What a nanobody needs to grip a VOC domain protein

The target is a VOC domain-containing protein, whose sequence here may be one domain of the whole: MAKLNHIGIYVKNLEKSLAFYDEVFGFKVIHTFTSGEAKMSMIDIGGGVLELIQRPGSPAAPPDGNWCHMAIHDPQFDETLDKIEKMGFATRKITIPDGNRLCFFSDPDGHVIEIMEKGI
The binder is a nanobody, numbered straight along the chain shown, and it starts as: QVQLQESGGGLVQAGGSLRLSCAASGSTDGITGMGWYRQAPGKQREFVAISLKEGGLYAGSVKGRFTISRDNAKNTVYLQMNSLEPEDTAVYYCNVEQGGRDYWGQGTQVTVSA

A model of the two together, with the target as the first chain:
């Protein structure tokens, strides 16, 4: 049976992105490796793996972000939101009809992240 | 266009401290990030730290030893470097993010002797 192994995203600076994901979520590196001119780190995102890929000419995230985002269920929603706002990142907050609170923001390369107070 | 003036580099013994400064002037509207990168001989320029609205992000190799701070009134960023090690020897470059672009200072040399 096929299973999701990981999702890869391109980053301009691997160490900066690692610092961001550690600061915001506490996500830790599982492995770091190289392949040709590319440098990659796998980080544990609590039910899956995110691969951060730095290579020459790493592309930015798509400009509008409308086509995809990563959603993280964060039971410490208020603490995480406070960190994001104190760090100075722009946020878009939504409360949906069932009372679930959501917040959208971007990582340093423009990848859209959603945090959810309640899971699906 | 933004102009960057770095200062505070020098020679220090291992275990010592230095404080770097970088003042931004000229077209400073729309600066979104101020920070530091470094480049040792024969190596690529690497991320050190970036100042956030509150606090900062740090490369793993300097976290706990370096502290970044920012004086918005002076458009100046500071890097307090404590517990310096010989592997911290590099040219340190101020970096400013403005309008989606990176701007760089001329660099200041930091040399840490054993």
């Amino acid at each position: 049976m096929a299973k999701l192994n990981h999702i890869g995203i391109y980053v301009k600076n691997l160490e900066k992105s690692l610092a961001f994901y550690d600061e915001v979520f506490g996500f830790k590196v599982i492995h770091t490796f190289t392949s040709g001119e590319a440098k990659m780190s796998m980080i544990d995102i609590g039910g899956g793996v995110l691969e951060l890929i730095q290579r020459p000419g790493s592309p930015a995230a798509p400009p509008d972000g409308n086509w995809c985002h990563m959603a993280i269920h964060d039971p410490q929603f208020d603490e995480t939101l406070d960190k994001i706002e104190k760090m100075g990142f722009a946020t878009r907050k939504i409360t949906i009809p069932d009372g679930n609170r959501l917040c959208f923001f971007s990582d340093p390369d423009g990848h859209v992240i959603e945090i959810m107070e309640k899971g699906i | 266009q933004v102009q960057l003036q770095e200062s505070g580099g020098g020679l220090v013994q291992a275990g010592g401290s230095l404080r770097l400064s970088c003042a931004a002037s000229g077209s400073t509207d729309g600066i979104t990030g101020m920070g530091w990168y470094r480049q040792a001989p024969g190596k690529q320029r690497e991320f050190v730290a970036i100042s956030l609205k509150e606090g900062g992000l740090y490369a793993g190799s300097v976290k706990g030893r370096f502290t970044i701070s920012r004086d918005n009134a002076k458009n100046t960023v500071y890097l307090q470097m404590n517990s310096l090690e010989p592997e911290d020897t590099a040219v340190y470059y101020c970096n400013v993010e403005q309008g989606g672009r990176d701007y760089w200072g001329q660099g200041t040399q930091v040399t840490v002797s054993a």
Every structure and every ranking below is inferred by computation, and nothing has been measured in a laboratory.

What happens when Y58T + E97G goes into the starting design, which serves as the first running best? Y58, in CDR2, only grazes the target's A19. E97, in CDR3, forms a salt bridge with the target's K16, a helix residue.

The variant ranks lower, so the running best stays as it is. T58 still grazes A19, while G97 has no steady contact with the target. L52 picks up the target's F89, but that does not rescue the ranking. Losing a negative charge that faces a lysine is a likely part of the cause, though the two swaps are not tested apart.

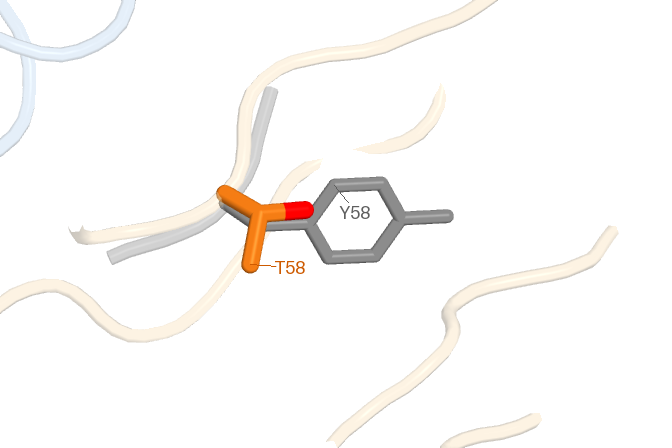
Close-up of Y58T on the binder, with the old side chain gray and the new one orange; no target residue, which would be blue, is close enough to be drawn. In every panel, a dashed line is a polar contact in that particular model; the description keeps to bonds found in a majority of the models.

Does K53 need its long, charged side chain? The swap is K53N, in CDR2. K53 shares a backbone-to-backbone hydrogen bond with the target's M87 and rests against the target's G88.

The answer is a draw: predicted affinity is about the same, and the running best is kept. N53 has the same backbone bond to M87 and the same contact with G88. Since that bond runs between backbones, it probably depends little on which of these two side chains is present.

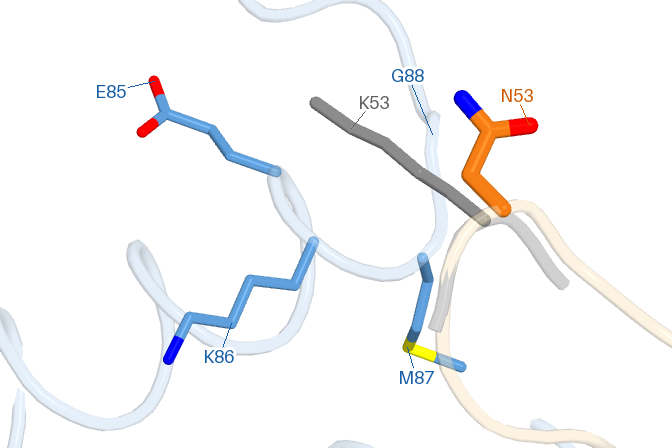
Close-up of K53N, with the target's E85, K86, M87 and G88 drawn.

Can the middle of CDR2 take a polar residue? Here the swaps are L57N + Y58F. L57 nestles against A19, F20 and E23 on a target helix, and Y58 lies lightly against A19.

This variant scores far below the running best, which is unchanged. The model does not settle on a trustworthy placement, so there are no new contacts to read. Asparagine is polar where leucine offered a greasy surface to A19 and F20, which may explain much of the drop. Y58F, which removes a hydroxyl, could also contribute.

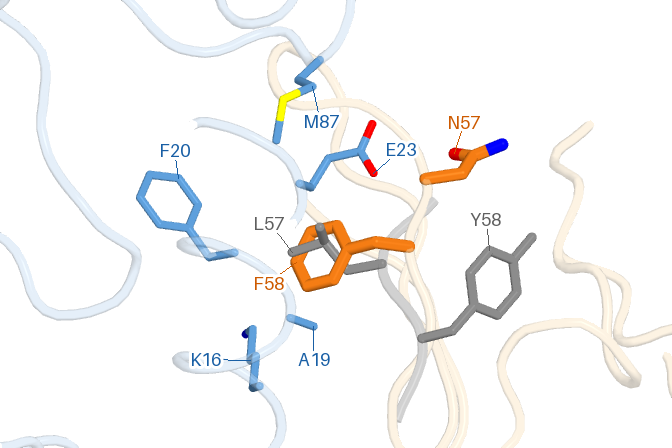
Close-up of L57N + Y58F laid onto the earlier design's pose, with the target's K16, A19, F20, E23 and M87 drawn.

What if two of the binder's acids go at once, by E54W + E97Q? E54, in CDR2, lies against the target's K86 and shares a backbone-to-backbone hydrogen bond with it. E97 holds its salt bridge with the target's K16.

Predicted affinity is far lower, and the running best stands. Neither new residue can be placed with confidence. Both swaps remove a negative charge that sat near a target lysine, a plausible reason for the loss, but the trial cannot say which one matters more.

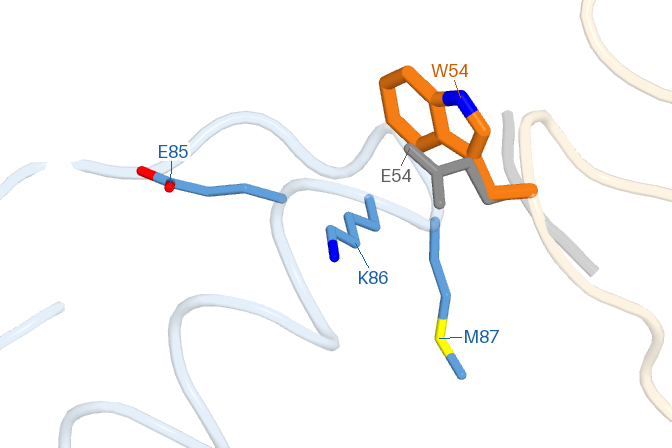
Close-up of E54W, with the target's E85, K86 and M87 drawn.

Would gentler changes, L52I + E54Q, be tolerated? L52, in CDR2, rests on the target's M87. E54 has the contacts with K86 just described. Both replacements are close in size to the residues they replace.

The variant is predicted to bind more weakly, so it is not carried forward. Yet I52 still meets M87, and Q54 keeps both its backbone bond and its contact with K86. The listed contacts therefore do not account for the result. Glutamine's missing charge beside a lysine is one candidate, and the altered shape at 52 is another.

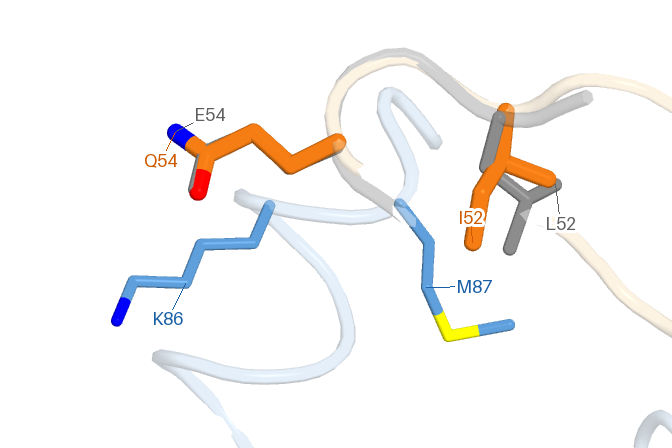
Close-up of L52I + E54Q, with the target's K86 and M87 drawn.

What if position 53 gives up its side chain altogether, by K53G? K53 still has its backbone bond to the target's M87 and its contact with G88.

This one ranks higher and becomes the new running best. Curiously, G53 itself does less: it only grazes K86 and M87, and the backbone bond is no longer seen. Its neighbors do more, with L52 reaching F89 and L57 reaching M87. Perhaps glycine, lacking a side chain, leaves those leucines room to settle against the target.

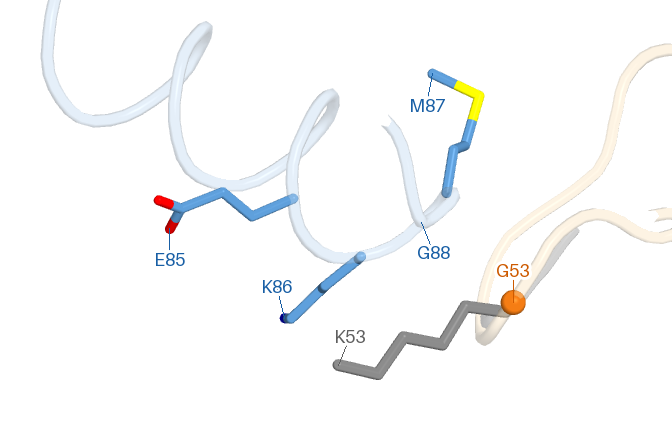
Close-up of K53G, with the target's E85, K86, M87 and G88 drawn.

Can three CDR2 positions be reshaped together, by L52F + L57I + Y58R? In the running best, L52 lies on the target's M87 and F89, L57 covers A19, F20, E23 and M87, and Y58 grazes A19.

The variant ranks far lower and is dropped. F52 still meets M87 and F89, and R58 still grazes A19. I57 trades its contact with M87 for one with K16. So large a fall is not explained by such small shifts in contact, and the trial does not show which swap is responsible.

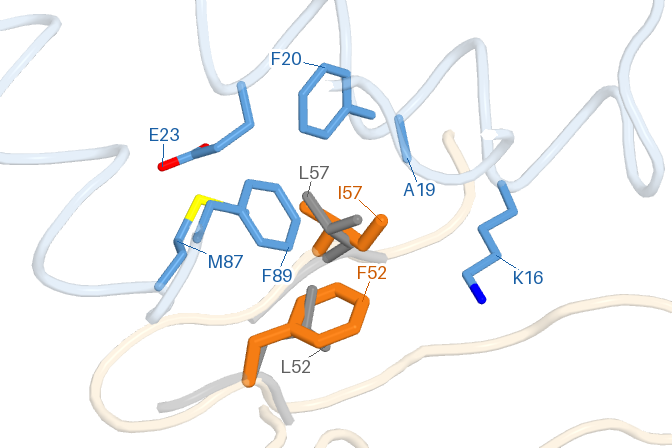
Close-up of L52F + L57I, with the target's K16, A19, F20, E23, M87 and F89 drawn.

Does a side chain fit again at 53 if 59 also grows, as in G53N + A59Y? G53 brushes the target's K86 and M87. A59, at the far end of CDR2, lightly touches the target's E15.

Predicted affinity decreases sharply, leaving the running best in place. The model finds no dependable position for either new residue. Tyrosine is much bulkier than alanine, so crowding near E15 is a reasonable suspicion, but N53 may share the blame.

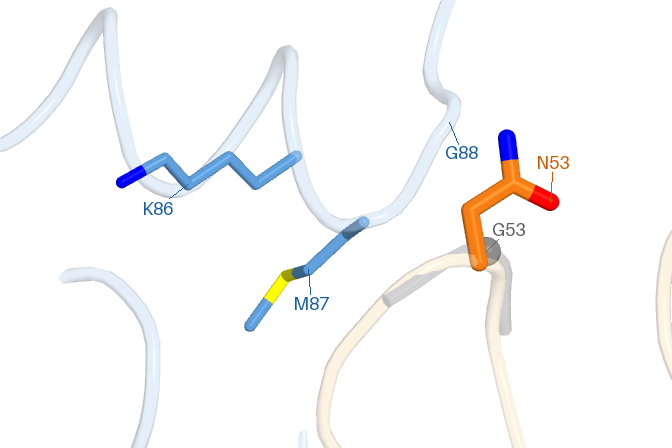
Close-up of G53N, with the target's K86, M87 and G88 drawn.

Is a small polar residue any better at 57? The swaps are L57S + Y58F. L57 spreads over the target's A19, F20, E23 and M87, and Y58 is in light contact with A19.

The design falls far below the running best and is set aside. Again the modelled pose is too uncertain to yield contacts. Serine is smaller and more polar than leucine, so it would offer less greasy surface to the helix. Y58F is present as well, so this remains an inference about the pair.

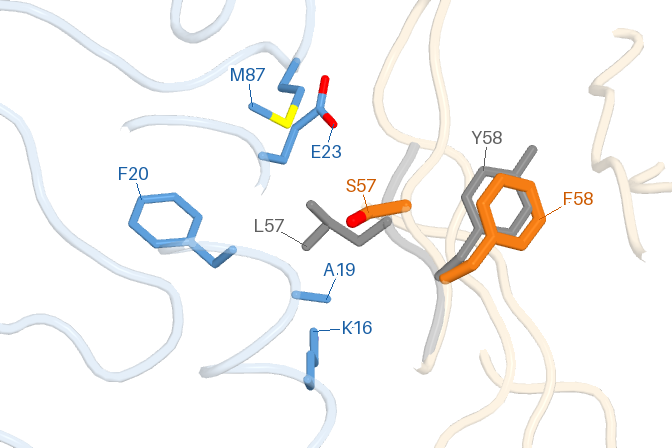
Close-up of L57S + Y58F laid onto the earlier design's pose, with the target's K16, A19, F20, E23 and M87 drawn.

What can G55 become? The swaps are G55I + D102E. G55, in CDR2, shares a backbone-to-backbone hydrogen bond with the target's K86. D102, in CDR3, has no steady contact in the running best.

The pair is predicted to bind more tightly, and it becomes the new running best. I55 now lies across E23, K86 and M87, while E102 forms a salt bridge with the target's K12. The backbone of G60 gains a hydrogen bond to E15, and L57 lets go of M87. A greasy side chain where glycine had none probably helps by covering M87, though E102 may also contribute.

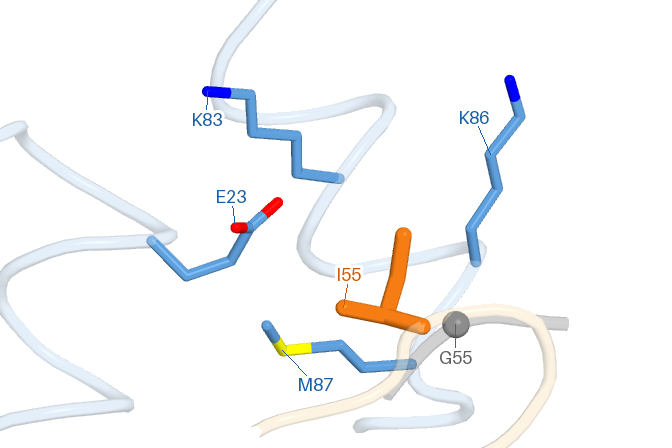
Close-up of G55I, with the target's E23, K83, K86 and M87 drawn.

Does the exact shape at 55 matter? I55L is a swap between two greasy residues of the same size. I55 touches the target's E23, K86 and M87.

The leucine version scores below the running best, which is retained. L55 keeps K86 and M87 but exchanges E23 for K83, and the hydrogen bond from G60's backbone to E15 disappears. With size and greasiness matched, the difference in branching is the likely cause, and it acts alone here.

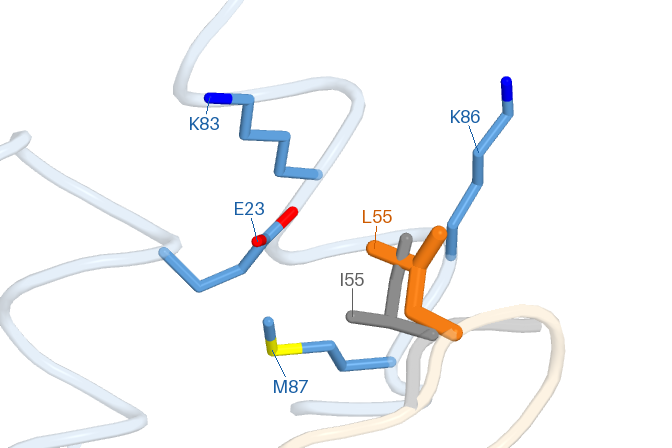
Close-up of I55L, with the target's E23, K83, K86 and M87 drawn.

Could longer side chains along this stretch reach more of the target? The swaps are G53R + E54R + I55Y. G53 grazes K86 and M87, E54 both bonds to K86 through its backbone and lies against it, and I55 covers E23, K86 and M87.

Predicted affinity is far lower, so none of the three is kept. More contact does not help: R53 meets M87 and G88, and Y55 adds K83 to the set I55 had. R54, however, puts a positive charge close to the positive K86. That repulsion is a likely contributor, although the three swaps are not separated.

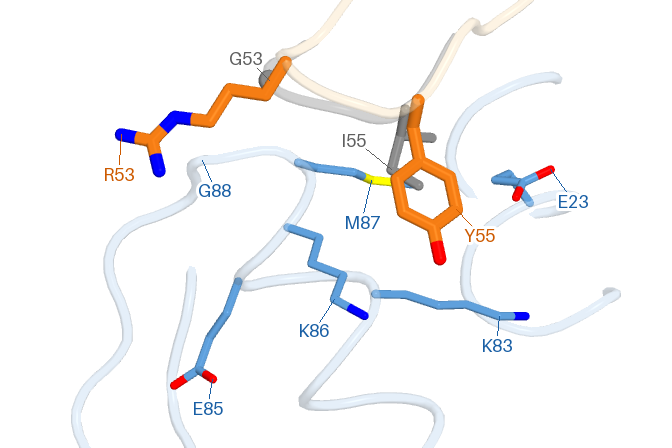
Close-up of G53R + I55Y, with the target's E23, K83, E85, K86, M87 and G88 drawn.

Will the CDR2 core accept L52I + L57H? L52 sits on the target's M87 and F89, and L57 on A19, F20 and E23.

This design ranks far lower, and the running best holds. No reliable pose emerges for either residue. Histidine is more polar than leucine and suits a greasy patch less well, which is a fair guess at the cause. L52I has now appeared twice, each time with a partner, so its own effect is still unknown.

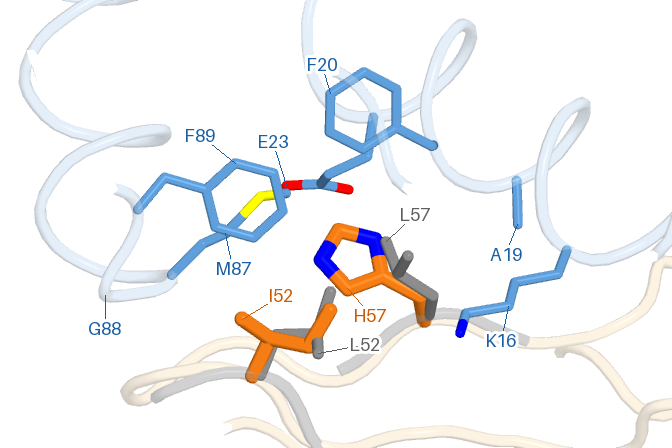
Close-up of L52I + L57H laid onto the earlier design's pose, with the target's K16, A19, F20, E23, M87, G88 and F89 drawn.

What about a large ring at 57, tested alone as L57Y? L57 rests against the target's A19, F20 and E23.

The single swap is predicted to bind far more weakly and goes no further. Y57 keeps all three contacts and adds M87, and I55 gains K83. Elsewhere, I50 loses K16, G60's backbone loses its bond to E15, and the binder's K63 comes close to the target's K28, like charge facing like. Tyrosine's extra bulk may push the neighboring residues out of place.

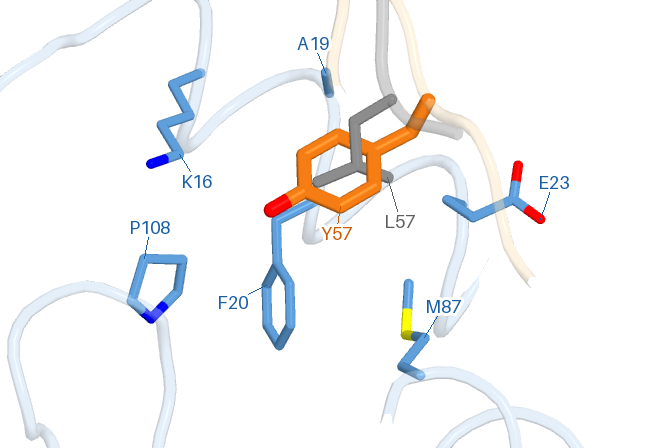
Close-up of L57Y, with the target's K16, A19, F20, E23, M87 and P108 drawn.

And if 57 stays greasy and the same size, as in L57I alone? The leucine's partners are again the target's A19, F20 and E23.

Nothing much moves: predicted affinity is about equal, and the running best keeps its leucine. I57 touches the same three residues. G53 gains a backbone-to-backbone hydrogen bond with M87, while G60's backbone loses the one to E15. Similar size and greasiness probably make the two residues interchangeable here.

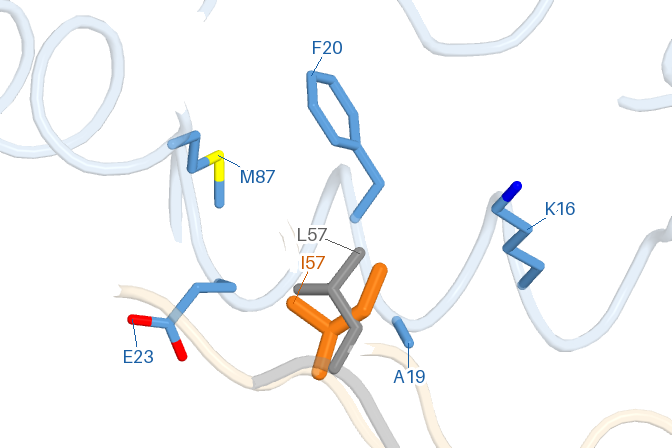
Close-up of L57I, with the target's K16, A19, F20, E23 and M87 drawn.

Can L52I + I55F + Y58F improve the fit? L52 lies on the target's M87 and F89, I55 on E23, K86 and M87, and Y58 lightly on A19.

The triple variant scores far below the running best and is discarded. Nevertheless, I52 and F58 keep their predecessors' contacts, and F55 even adds K83. The contacts offer no explanation for the loss, and three simultaneous swaps leave its source open.

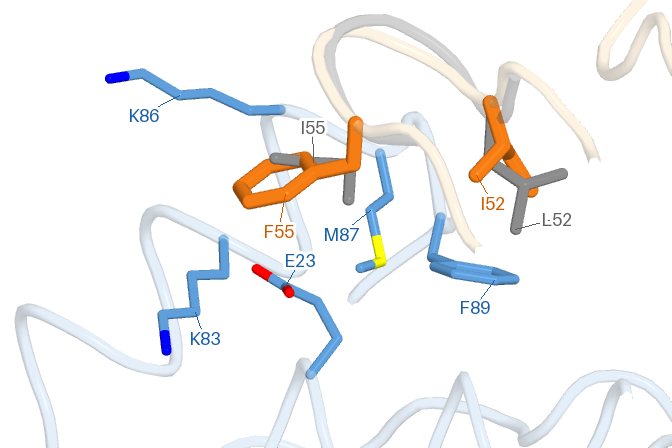
Close-up of L52I + I55F, with the target's E23, K83, K86, M87 and F89 drawn.

How about the smallest possible side chain at 53 and a flexible greasy one at 57, by G53A + L57M? G53 grazes the target's K86 and M87, and L57 covers A19, F20 and E23.

Predicted affinity is again far lower, and the running best is unchanged. On paper the contacts look richer, since A53 and M57 both meet M87 and M57 keeps the leucine's partners. Only the hydrogen bond from G60's backbone to E15 is lost. That seems too little to explain the size of the drop, so the cause stays unclear.

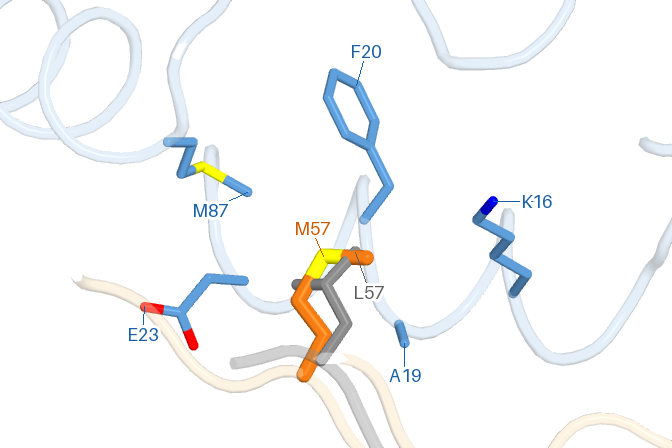
Close-up of L57M, with the target's K16, A19, F20, E23 and M87 drawn.

What does a ring do at 52, with two changes in CDR3? The swaps are L52Y + G100N + R101N. L52 rests on the target's M87 and F89, while G100 and R101 have no steady contact.

The trio ranks higher and is carried forward as the new running best. Y52 keeps M87 and F89 and adds P108, a loop residue. G53 gains a backbone-to-backbone hydrogen bond with M87. There are costs: G60's backbone loses its bond to E15, and K63 loses its salt bridge with D22. The aromatic ring probably suits F89 and P108, but N100 and N101, which still touch nothing steadily, cannot be ruled out as contributors.

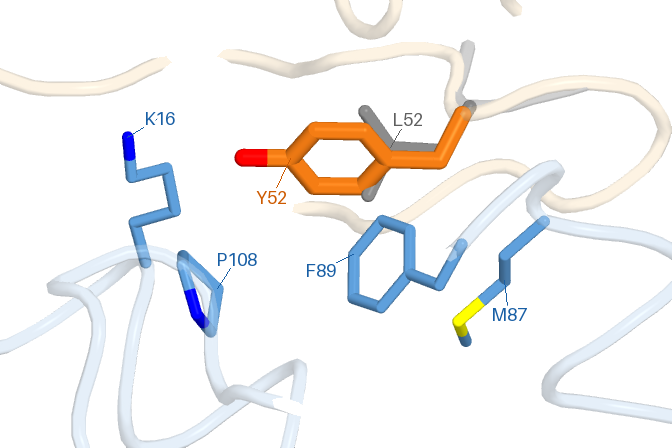
Close-up of L52Y, with the target's K16, M87, F89 and P108 drawn.

Can two CDR2 isoleucines be exchanged, by I50L + I55T? I50 lies against the target's K16, and I55 against E23, K86 and M87.

The variant ranks lower, so the running best remains. L50 still meets K16, but T55 loses K86. Around them, Y52 lets go of P108, and the backbone bonds from G53 to M87 and from E54 to K86 both vanish. Threonine is more polar than isoleucine and covers less greasy surface, a plausible reason, though I50L was changed alongside it.

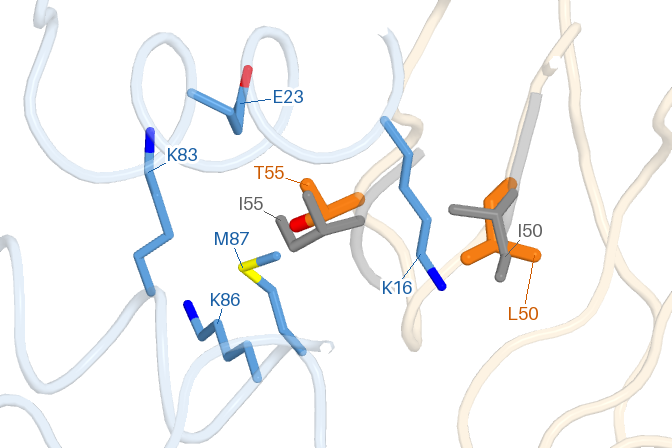
Close-up of I50L + I55T, with the target's K16, E23, K83, K86 and M87 drawn.

The best design overall is therefore the one that came from L52Y + G100N + R101N, built on K53G and G55I + D102E. It ranks far higher than the starting design, and its predicted interface is a confident one. Its full sequence is: QVQLQESGGGLVQAGGSLRLSCAASGSTDGITGMGWYRQAPGKQREFVAISYGEIGLYAGSVKGRFTISRDNAKNTVYLQMNSLEPEDTAVYYCNVEQGNNEYWGQGTQVTVSA

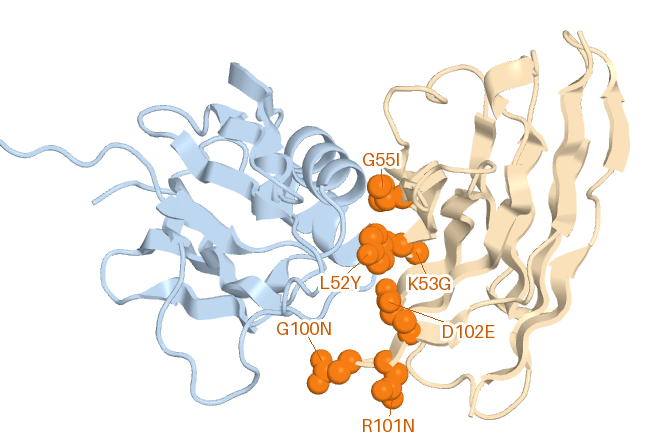
The whole final complex, with the target pale blue, the binder pale orange, and the side chains that differ from the start shown as orange spheres.

What does this target want from a binder? The predictions favor a CDR2 that lies along the helix residues K16, A19, F20, E23, K86 and M87 and reaches the loop residues F89 and P108.

Position 57 wants a greasy side chain of leucine's size. Isoleucine does equally well alone, tyrosine alone is far worse, and every variant with a polar residue there falls far behind, though always with a partner swap. Position 55 favors isoleucine: leucine alone is worse, and threonine, tyrosine and phenylalanine appear only in losing combinations. Position 52 seems to favor tyrosine, with its ring against M87, F89 and P108, but that gain came with two CDR3 swaps.

Position 53 favors glycine over lysine, and every attempt to put a side chain back came in a losing combination. At 54 and 97, the predictions favor keeping glutamate, since the target offers K86 and K16 nearby. All replacements there were tested in company, so the charge argument is reasonable but not proven. Y58 is similar: each change to it came in a losing group. F47 and Y37, which touch the target around N13, E15 and K16, were never varied.

What to avoid, then, is polarity or excess bulk at 57, positive charge near K86, and the assumption that more contacts mean a better design. Several variants here kept or gained contacts and still ranked far lower.